Reworking a nanobody against a small actinomycete DNA-binding protein

The target was a DNA-binding protein from Actinomycetes, possibly one domain of a longer protein. The binder was a nanobody, a single antibody domain that reaches its target mainly through three loops, CDR1, CDR2 and CDR3. Residues are numbered sequentially along each chain shown.

Target sequence: MDPLLTVEEAADLLHTSVRFVRRLIAERRVEFVKVGRHVRITESALIAFVLAGTVAPITIPKQRRAA

Starting nanobody sequence: QVQLQESGGGLVAAGGSLRLSCAASGNLSKMNALGWYRQAPGKERELVASIFFLTVTNYADSVKGRFTISRDNAKNTVYLAMASLKPEDTAVYYCAATSRLYNKIVPTEESDYDYWGQGTQVTVSS

Backbone model:
């Protein structure tokens, strides 16, 4: 089972802004699904994003790239 | 800050069922992981069940197939549904939560959790 998250739900779990999550989608940096006109992110895609971003002693904050 | 309060504990006969609830004072939707721990007299506190994000669950082998963890963000509540209860399930049950983001799928160590409830007693009679 792989729930579909809204952009706001994804932002809550990442502790980021909705704007940041929308940027990830626009830049194709997270896998997403379209349901009609709405964009959704699967829980699996969100987990994969977090795991892929785990890089030892790098100084790139994930939340700040959207700006 | 989140405050957690467990309820639903009590005395139940072996083979019976209980549902524990954990009410959160803060916004549960921002909690990356939620868990239930238990501590029997004279034993170390042990993980019973955890949920990472929305649906990624982990269970102690001793409860697998009998217990179900769930979260209801709309009600700001975490649940532990317990079925087929055994005397060895007798313990104080603690709800735990963290907003920290981990690079592991399921946080399983006590140090992974920042917020803890005060516990609710579950007693299973033979």
């Amino acid at each position: 089972m792989d729930p579909l998250l809204t952009v706001e739900e994804a932002a809550d779990l990442l502790h980021t802004s909705v704007r940041f999550v929308r940027r990830l989608i626009a830049e194709r940096r997270v896998e997403f699904v379209k349901v009609g006109r709405h964009v959704r992110i699967t829980e699996s895609a969100l987990i994969a994003f977090v795991l892929a971003g785990t890089v030892a002693p790098i100084t790139i904050p994930k939340q700040r790239r959207a700006a | 800050q989140v405050q957690l309060q467990e309820s639903g504990g009590g005395l139940v006969a072996a083979g019976g069922s209980l549902r524990l609830s954990c009410a959160a004072s803060g916004n549960l939707s921002k909690m990356n992981a939620l868990g239930w721990y238990r501590q029997a007299p004279g034993k170390e506190r042990e993980l019973v069940a955890s949920i990472f994000f929305l649906t990624v669950t982990n269970y102690a082998d001793s409860v697998k197939g009998r217990f179900t963890i769930s979260r209801d963000n709309a009600k700001n509540t975490v649940y532990l549904a317990m079925a087929s209860l055994k005397p060895e399930d007798t313990a104080v049950y603690y709800c735990a939560a963290t907003s920290r983001l981990y690079n592991k799928i399921v946080p399983t160590e006590e140090s992974d959790y920042d917020y803890w409830g005060q516990g609710t007693q579950v007693t299973v009679s033979s």

Structures and outcomes alike were computed: every verdict on binding below came from a predicted interface, and none was measured in a laboratory. The starting design had no settled placement on the target, so its contacts could not be read residue by residue. Its loops did carry recognizable chemistry. CDR1 held Lys30 and Asn32, CDR2 held the greasy run Phe52, Phe53 and Leu54 followed by Thr55, and the long CDR3 mixed aliphatic, aromatic and charged residues. Each design changed one or two residues of the best version so far, called the reference.

The first design combined two CDR3 substitutions, Tyr102Gln and Ile105Ser. Both replaced large, mostly hydrophobic side chains with smaller or more polar ones, and neither original residue had a dependable contact to lose. The short version for Tyr102Gln with Ile105Ser: likely no change in binding. The new glutamine and serine had no reliable placement either, so the contacts could not explain the result. The starting design remained the reference.

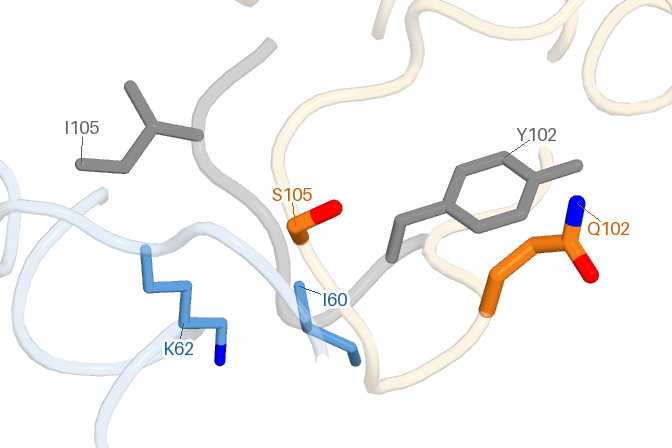
Tyr102Gln and Ile105Ser with target residues Ile60 and Lys62, the old binder laid onto the new pose; the old side chains are gray, the new ones orange and the target's residues blue. In every panel, a dashed line is a polar contact in that particular model; the discussion ignores those that don't recur across predictions.

The second design carried Pro107Tyr, also in CDR3. The proline's surroundings were undefined in the reference, and the substitution exchanged a rigid, compact residue for a large aromatic one with a hydroxyl. Annotation for Pro107Tyr: probably a better binder. Tyr107 itself settled against no target residue, so any benefit was presumably indirect, perhaps through the loop's shape. Pro107Tyr was carried forward into the new reference.

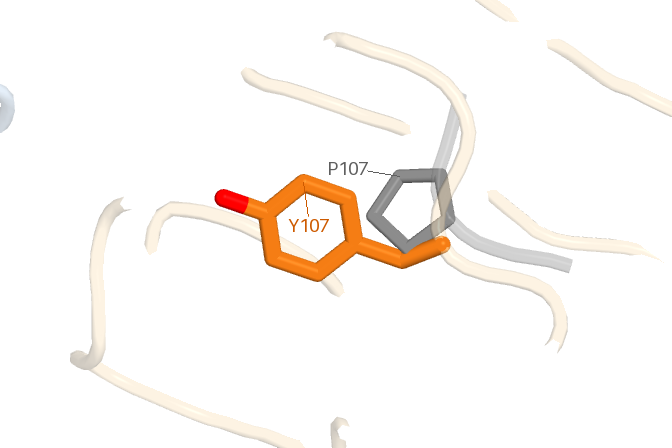
Pro107Tyr in CDR3, with no target residue close enough to be drawn.

The third design paired Thr55Glu in CDR2 with Leu101Phe in CDR3. In the reference, Thr55 lay against the target's Pro3 and Glu43, and hydrogen-bonded to Glu43 through both its backbone and its side chain. Leu101 rested on the target's Leu14 and Val50. With Thr55Glu and Leu101Phe, the binder was expected to bind far less tightly. Neither new residue had a trustworthy position. One plausible reason is charge, since Glu55 would bring a second negative group to Glu43, but the pair was tested together and the blame cannot be divided. The reference stayed as it was.

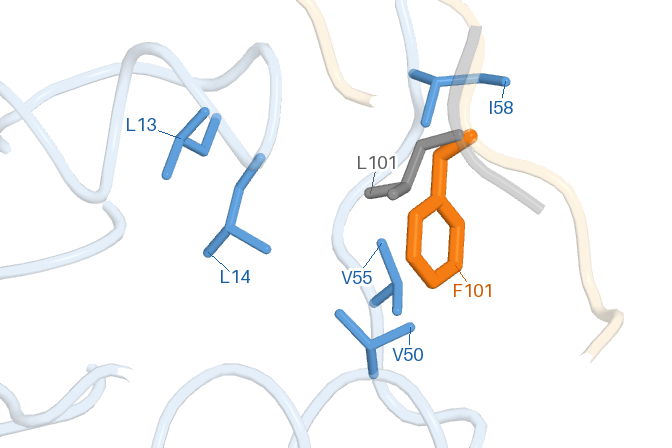
Leu101Phe near target residues Leu13, Leu14, Val50, Val55 and Ile58, with the variant laid onto the earlier design's pose.

The fourth design joined Asn32Val in CDR1 to Leu54Asn in CDR2. Asn32 had only a light touch on the target's Leu13 and His15. Leu54 did more, lying against Pro3 and Leu5 while its backbone hydrogen-bonded to Glu43. The variant was compared with the reference, and its predicted binding was judged worse. The model no longer placed either residue reliably. Asparagine is a poor match for the greasy surface that Leu54 had covered, which may have contributed, although Asn32Val was changed at the same time. Neither substitution was kept.

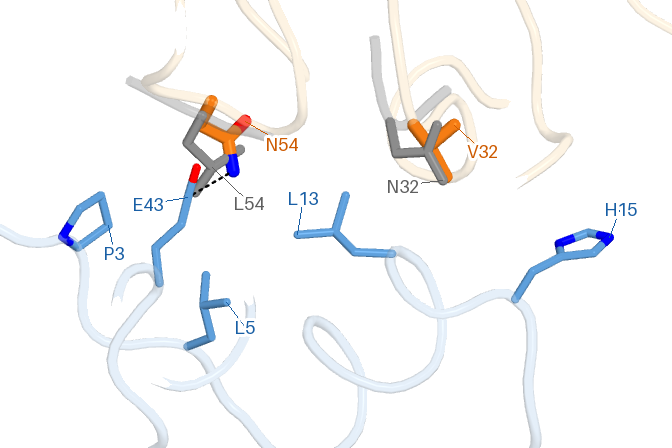
Asn32Val and Leu54Asn with target residues Pro3, Leu5, Leu13, His15 and Glu43.

The fifth design changed only Thr55, to asparagine. The threonine still had its contacts with the target's Pro3 and Glu43, including the side-chain hydrogen bond to Glu43. The binder was changed by Thr55Asn, and what followed for binding was, by prediction, severe impairment. Asn55 had no dependable placement. Asparagine can also form hydrogen bonds, so polarity alone was evidently not enough; its bulkier amide may have suited this spot less well than a compact hydroxyl. Thr55 was retained.

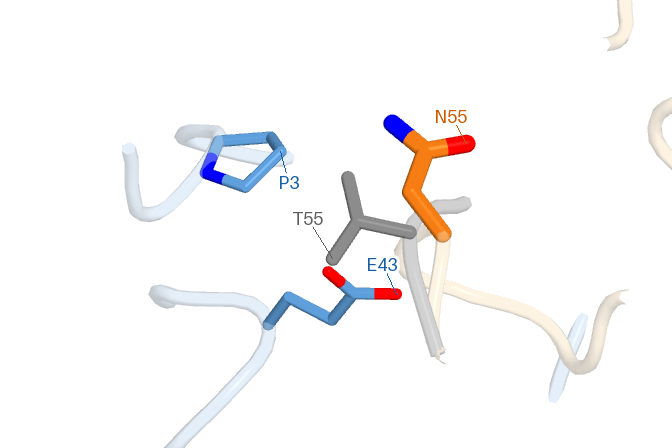
Thr55Asn with target residues Pro3 and Glu43, the variant laid onto the earlier design's pose.

The sixth design combined Lys30Arg in CDR1 with Leu54Tyr in CDR2. Lys30 lay against the target's Asp12 and hydrogen-bonded to His15 through its backbone. Leu54 covered Pro3 and Leu5, with its backbone bonded to Glu43. Entry type: variant. Change: Lys30Arg with Leu54Tyr. Verdict: predicted neutral for binding. Arg30 kept the old contacts and formed a salt bridge with Asp12, while Tyr54 added Leu13 to its neighbors. These apparent gains brought no predicted advantage, a reminder that extra contacts do not guarantee a better binder. The reference kept Lys30 and Leu54.

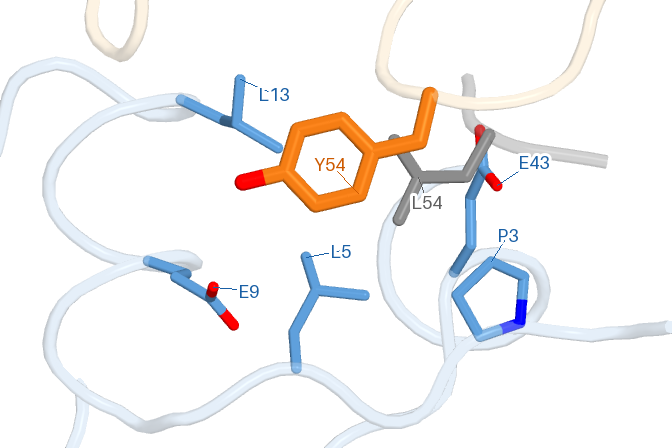
Leu54Tyr with target residues Pro3, Leu5, Glu9, Leu13 and Glu43.

The seventh design carried Asn103Gly in CDR3. Asn103 sat at the edge of the interface, with slight contact to the target's Val50, Leu51 and Gly53. The short version for Asn103Gly: likely no change in binding. Gly103 kept only a faint contact with Leu51. Since the asparagine side chain had made little use of the target, its removal plausibly cost little. Asn103 stayed in the reference.

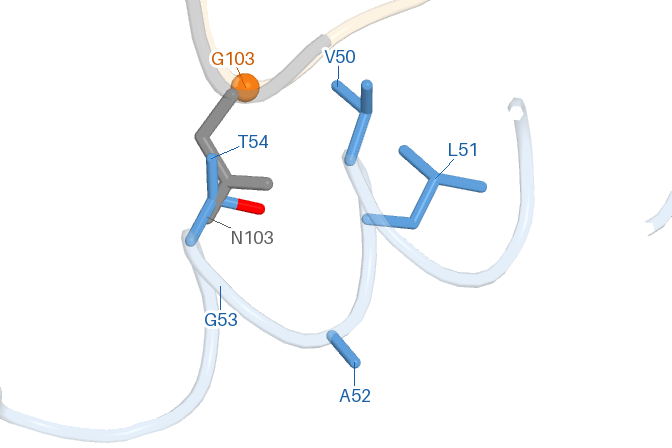
Asn103Gly with target residues Val50, Leu51, Ala52, Gly53 and Thr54.

The eighth design paired Thr55Met in CDR2 with Ser99Ala in CDR3. Thr55 was still in place against Pro3 and Glu43 with its two kinds of hydrogen bond. Ser99 lay against the target's His15 and hydrogen-bonded to it through its backbone. Annotation for Thr55Met with Ser99Ala: probably a worse binder. Met55 kept Pro3 and the backbone bond, but its side chain cannot replace the hydroxyl's hydrogen bond to Glu43. Ala99 kept its backbone bond and lost the side-chain packing on His15. Asn103 gained contact with Thr54, evidently without making up the difference. Both substitutions were set aside.

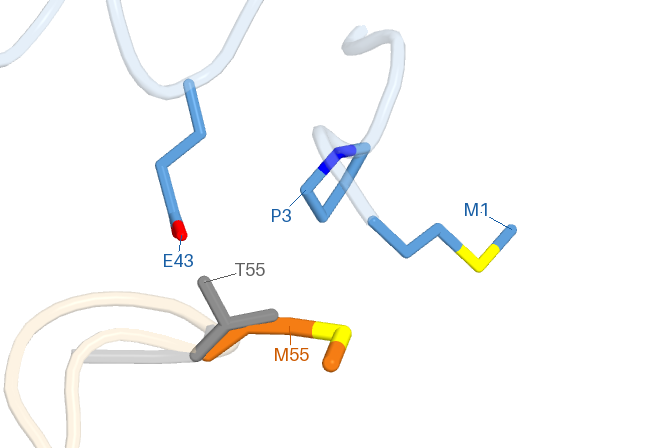
Thr55Met with target residues Met1, Pro3 and Glu43.

The ninth design made the smallest change yet at position 55, Thr55Ser, which removed a methyl group and left the hydroxyl. The threonine had been touching Pro3 and Glu43 and bonding to Glu43. With Thr55Ser, the binder was expected to bind more tightly. Ser55 still lay against Pro3 and kept both its backbone and side-chain hydrogen bonds to Glu43, though it no longer packed on that residue. A smaller side chain that keeps the hydroxyl may simply fit better here. Thr55Ser joined Pro107Tyr in the reference.

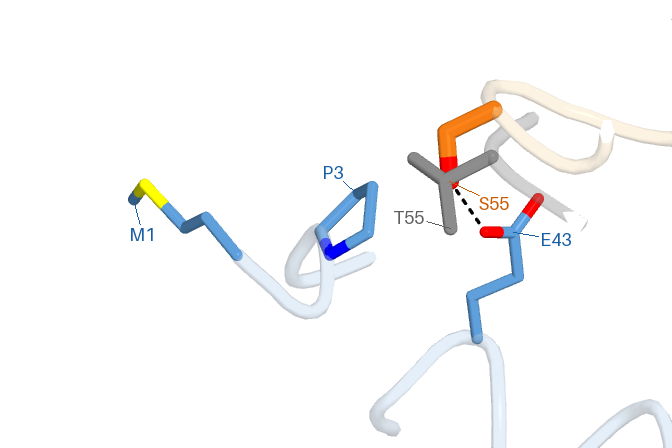
Thr55Ser with target residues Met1, Pro3 and Glu43.

The tenth design combined Ser99Leu and Leu101Phe, both in CDR3. Ser99 held His15 through a backbone hydrogen bond, and Leu101 rested on Leu14 and Val50. The variant was compared with the reference, and its predicted binding was judged far worse. Both new residues kept those listed contacts. What disappeared was elsewhere: the side chain of Asn32 no longer hydrogen-bonded to the backbone of the target's Leu13. The added bulk may have disturbed the neighboring loop, but the two substitutions cannot be separated. Ser99 and Leu101 remained.

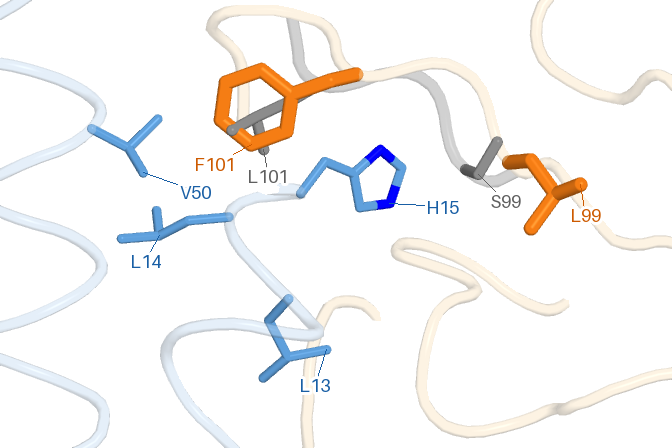
Ser99Leu and Leu101Phe with target residues Leu13, Leu14, His15 and Val50.

The eleventh design brought Leu54Tyr together with Asn103Pro, now in the presence of Ser55. Leu54 covered Pro3 and Leu5 and bonded to Glu43 through its backbone; Asn103 only grazed Val50 and Leu51. The binder was changed by Leu54Tyr and Asn103Pro, and what followed for binding was a predicted enhancement. Tyr54 reached Glu9 and Leu13 as well as the old neighbors, and Lys30 formed a salt bridge with Asp12. Pro103 touched the target as lightly as the asparagine had. The wider reach of an aromatic side chain may have helped, but the pair shares the credit. Both substitutions were carried forward.

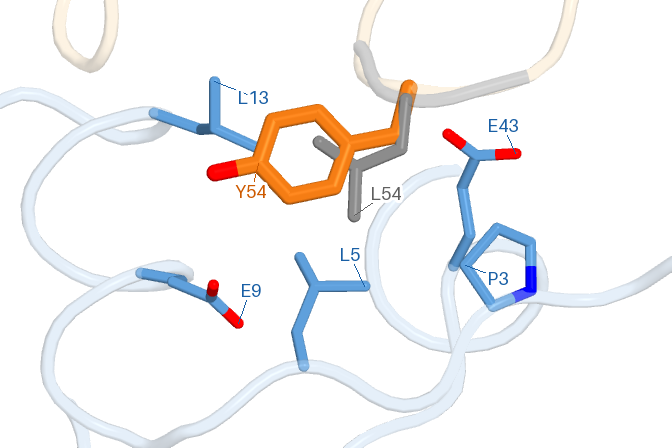
Leu54Tyr with target residues Pro3, Leu5, Glu9, Leu13 and Glu43.

The twelfth design changed the new tyrosine to histidine, Tyr54His. Tyr54 lay against Pro3, Leu5, Glu9 and Leu13, with its backbone bonded to Glu43. Entry type: variant. Change: Tyr54His. Verdict: predicted destabilizing for binding. His54 kept most of this but lost Pro3, and the salt bridge between Lys30 and Asp12 vanished too. Histidine's smaller, more polar ring may cover the greasy patch less well. Tyr54 was kept.

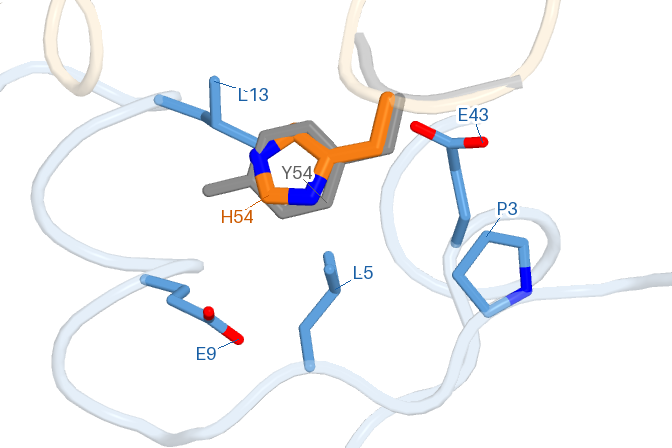
Tyr54His with target residues Pro3, Leu5, Glu9, Leu13 and Glu43.

The thirteenth design paired Leu28Ile in CDR1 with Lys104Arg in CDR3. Leu28 had no lasting contact with the target, and Lys104 only brushed Leu51. The short version for Leu28Ile with Lys104Arg: likely better binding. Yet the contacts offered no clear reason. Ile28 and Arg104 behaved much as their predecessors had, and the salt bridge between Lys30 and Asp12 was absent again, so that bridge was not essential to a favorable prediction. Both conservative substitutions entered the reference.

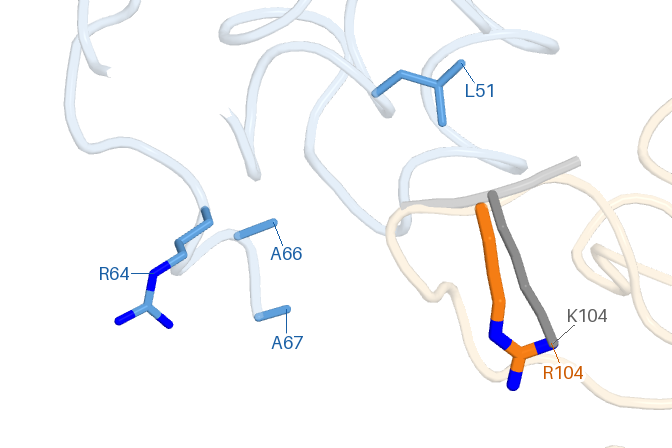
Lys104Arg with target residues Leu51, Arg64, Ala66 and Ala67.

The fourteenth design enlarged position 54 with Tyr54Trp. In the updated reference, Tyr54 lay against Leu5, Glu9 and Leu13 and kept its backbone bond to Glu43. Annotation for Tyr54Trp: probably a much worse binder. Trp54 regained Pro3 but lost Leu13, and the whole binder shifted on the target. Tryptophan's larger ring system may have been too bulky for the existing arrangement. Tyr54 stayed.

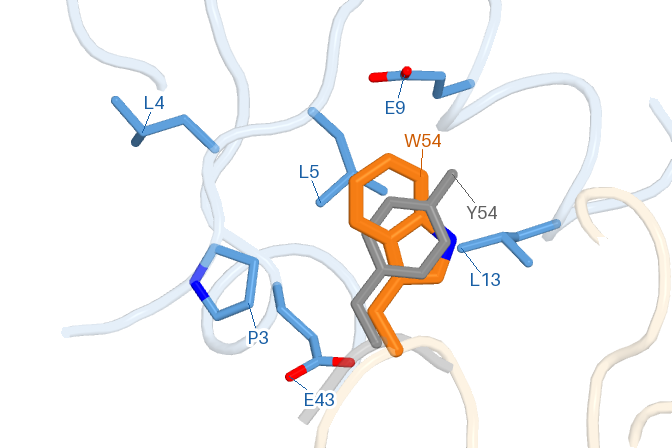
Tyr54Trp with target residues Pro3, Leu4, Leu5, Glu9, Leu13 and Glu43.

The fifteenth design combined Phe53Leu and Tyr54Phe in CDR2. Phe53 filled a site formed by the target's Leu13, Glu43, Leu46 and Ile47, beside Tyr54 on Leu5, Glu9 and Leu13. With Phe53Leu and Tyr54Phe, the binder was expected to bind far less tightly. Leu53 kept its neighbors, but Phe54 lost Leu5 and Glu9, while Phe52 and Ile105 both left Ile47. Losing an aromatic ring at 53 and a hydroxyl at 54 may both matter; the test does not separate them. The reference was unchanged.

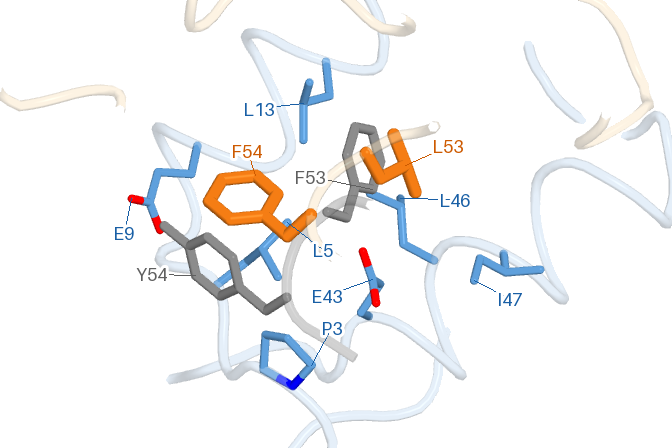
Phe53Leu and Tyr54Phe with target residues Pro3, Leu5, Glu9, Leu13, Glu43, Leu46 and Ile47.

The sixteenth design paired Ser99Thr with Val106Asp in CDR3. Ser99 held His15 through its backbone, and Val106 had no lasting target contact. The variant was compared with the reference, and its predicted binding was judged worse. Thr99 kept the bond and added packing on His15, but Ile105 lost Ile47. A new negative charge beside Ile105 might have disturbed it, though Ser99Thr could also have contributed. Neither was adopted.

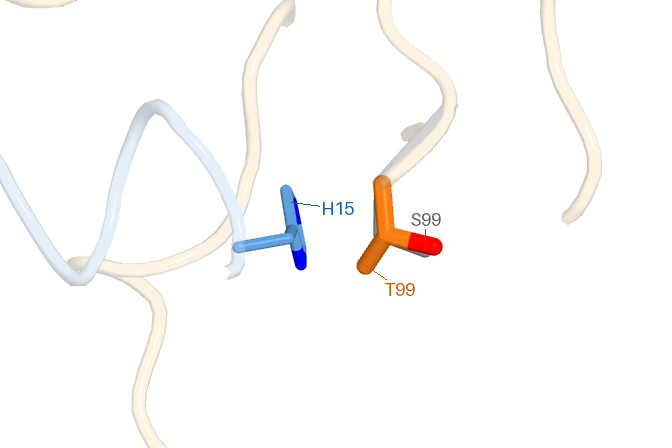
Ser99Thr with target residue His15.

The seventeenth design carried Asp112Val, near the end of CDR3. Asp112 made no lasting contact with the target. The binder was changed by Asp112Val, and what followed for binding was, by prediction, severe impairment. Val112 did not touch the target either, but Leu101 lost Leu14. Removing the negative charge may have altered the loop from within, though the contacts alone do not establish this. Asp112 was retained.

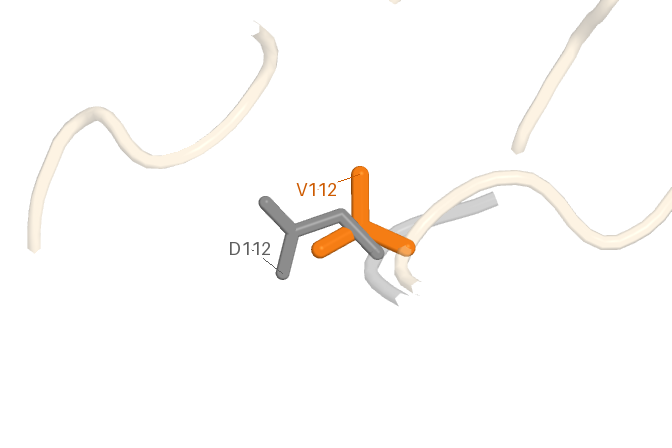
Asp112Val in CDR3, with no target residue close enough to be drawn.

The best design overall was therefore the reference reached with Leu28Ile and Lys104Arg, which also carried Leu54Tyr, Thr55Ser, Asn103Pro and Pro107Tyr. It was predicted to bind far better than the starting design, with a clearly defined interface.

Final nanobody sequence: QVQLQESGGGLVAAGGSLRLSCAASGNISKMNALGWYRQAPGKERELVASIFFYSVTNYADSVKGRFTISRDNAKNTVYLAMASLKPEDTAVYYCAATSRLYPRIVYTEESDYDYWGQGTQVTVSS

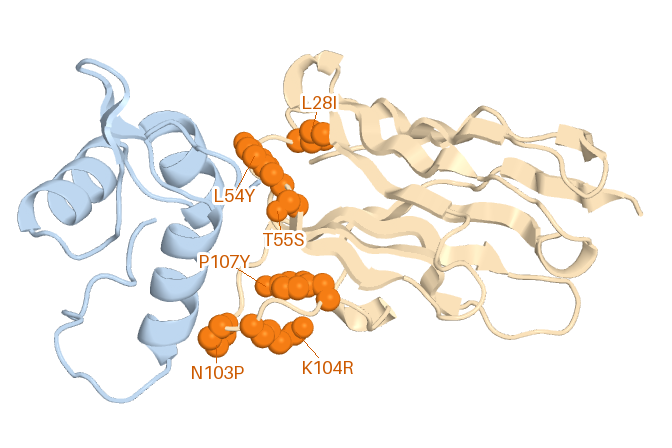
The whole final complex, with the target pale blue, the binder pale orange and the side chains that differ from the start shown as orange spheres.

What the predictions favor for this target is a greasy CDR2 edged with precise polar contacts. Binder position 55 gave the clearest lesson: a small hydroxyl residue, serine ahead of threonine, bonding to the target's Glu43. Asparagine there was predicted to be much worse, and glutamate and methionine also fared badly, though in pairs. Position 54 favored tyrosine, which spans Leu5, Glu9 and Leu13; histidine and tryptophan were each predicted to be worse alone, and phenylalanine did badly alongside Phe53Leu. Tyrosine's advantage over leucine is less certain, because it appeared only in pairs with mixed results. Phe52 and Phe53 supply hydrophobic cover around Ile47, and keeping them aromatic is the cautious choice.

In CDR3, Leu101 suits the greasy pair Leu14 and Val50, and both designs with phenylalanine there fared far worse, always with a partner change. Ser99 is best left small, since its alanine, leucine and threonine versions all lost ground in pairs. Ile105 adds contact with Ile47, and Pro103 lies against Thr54. In CDR1, Ser29 and Lys30 face the acidic Asp12, while Asn32 bonds to Leu13 and His15, so polar or positive side chains fit there. Finally, residues that do not touch the target still deserve care: Pro107Tyr was predicted to help and Asp112Val to do great harm. The predictions advise against extra negative charge near Glu43, excess bulk at positions 54 and 55, and judging a substitution by its new contacts alone.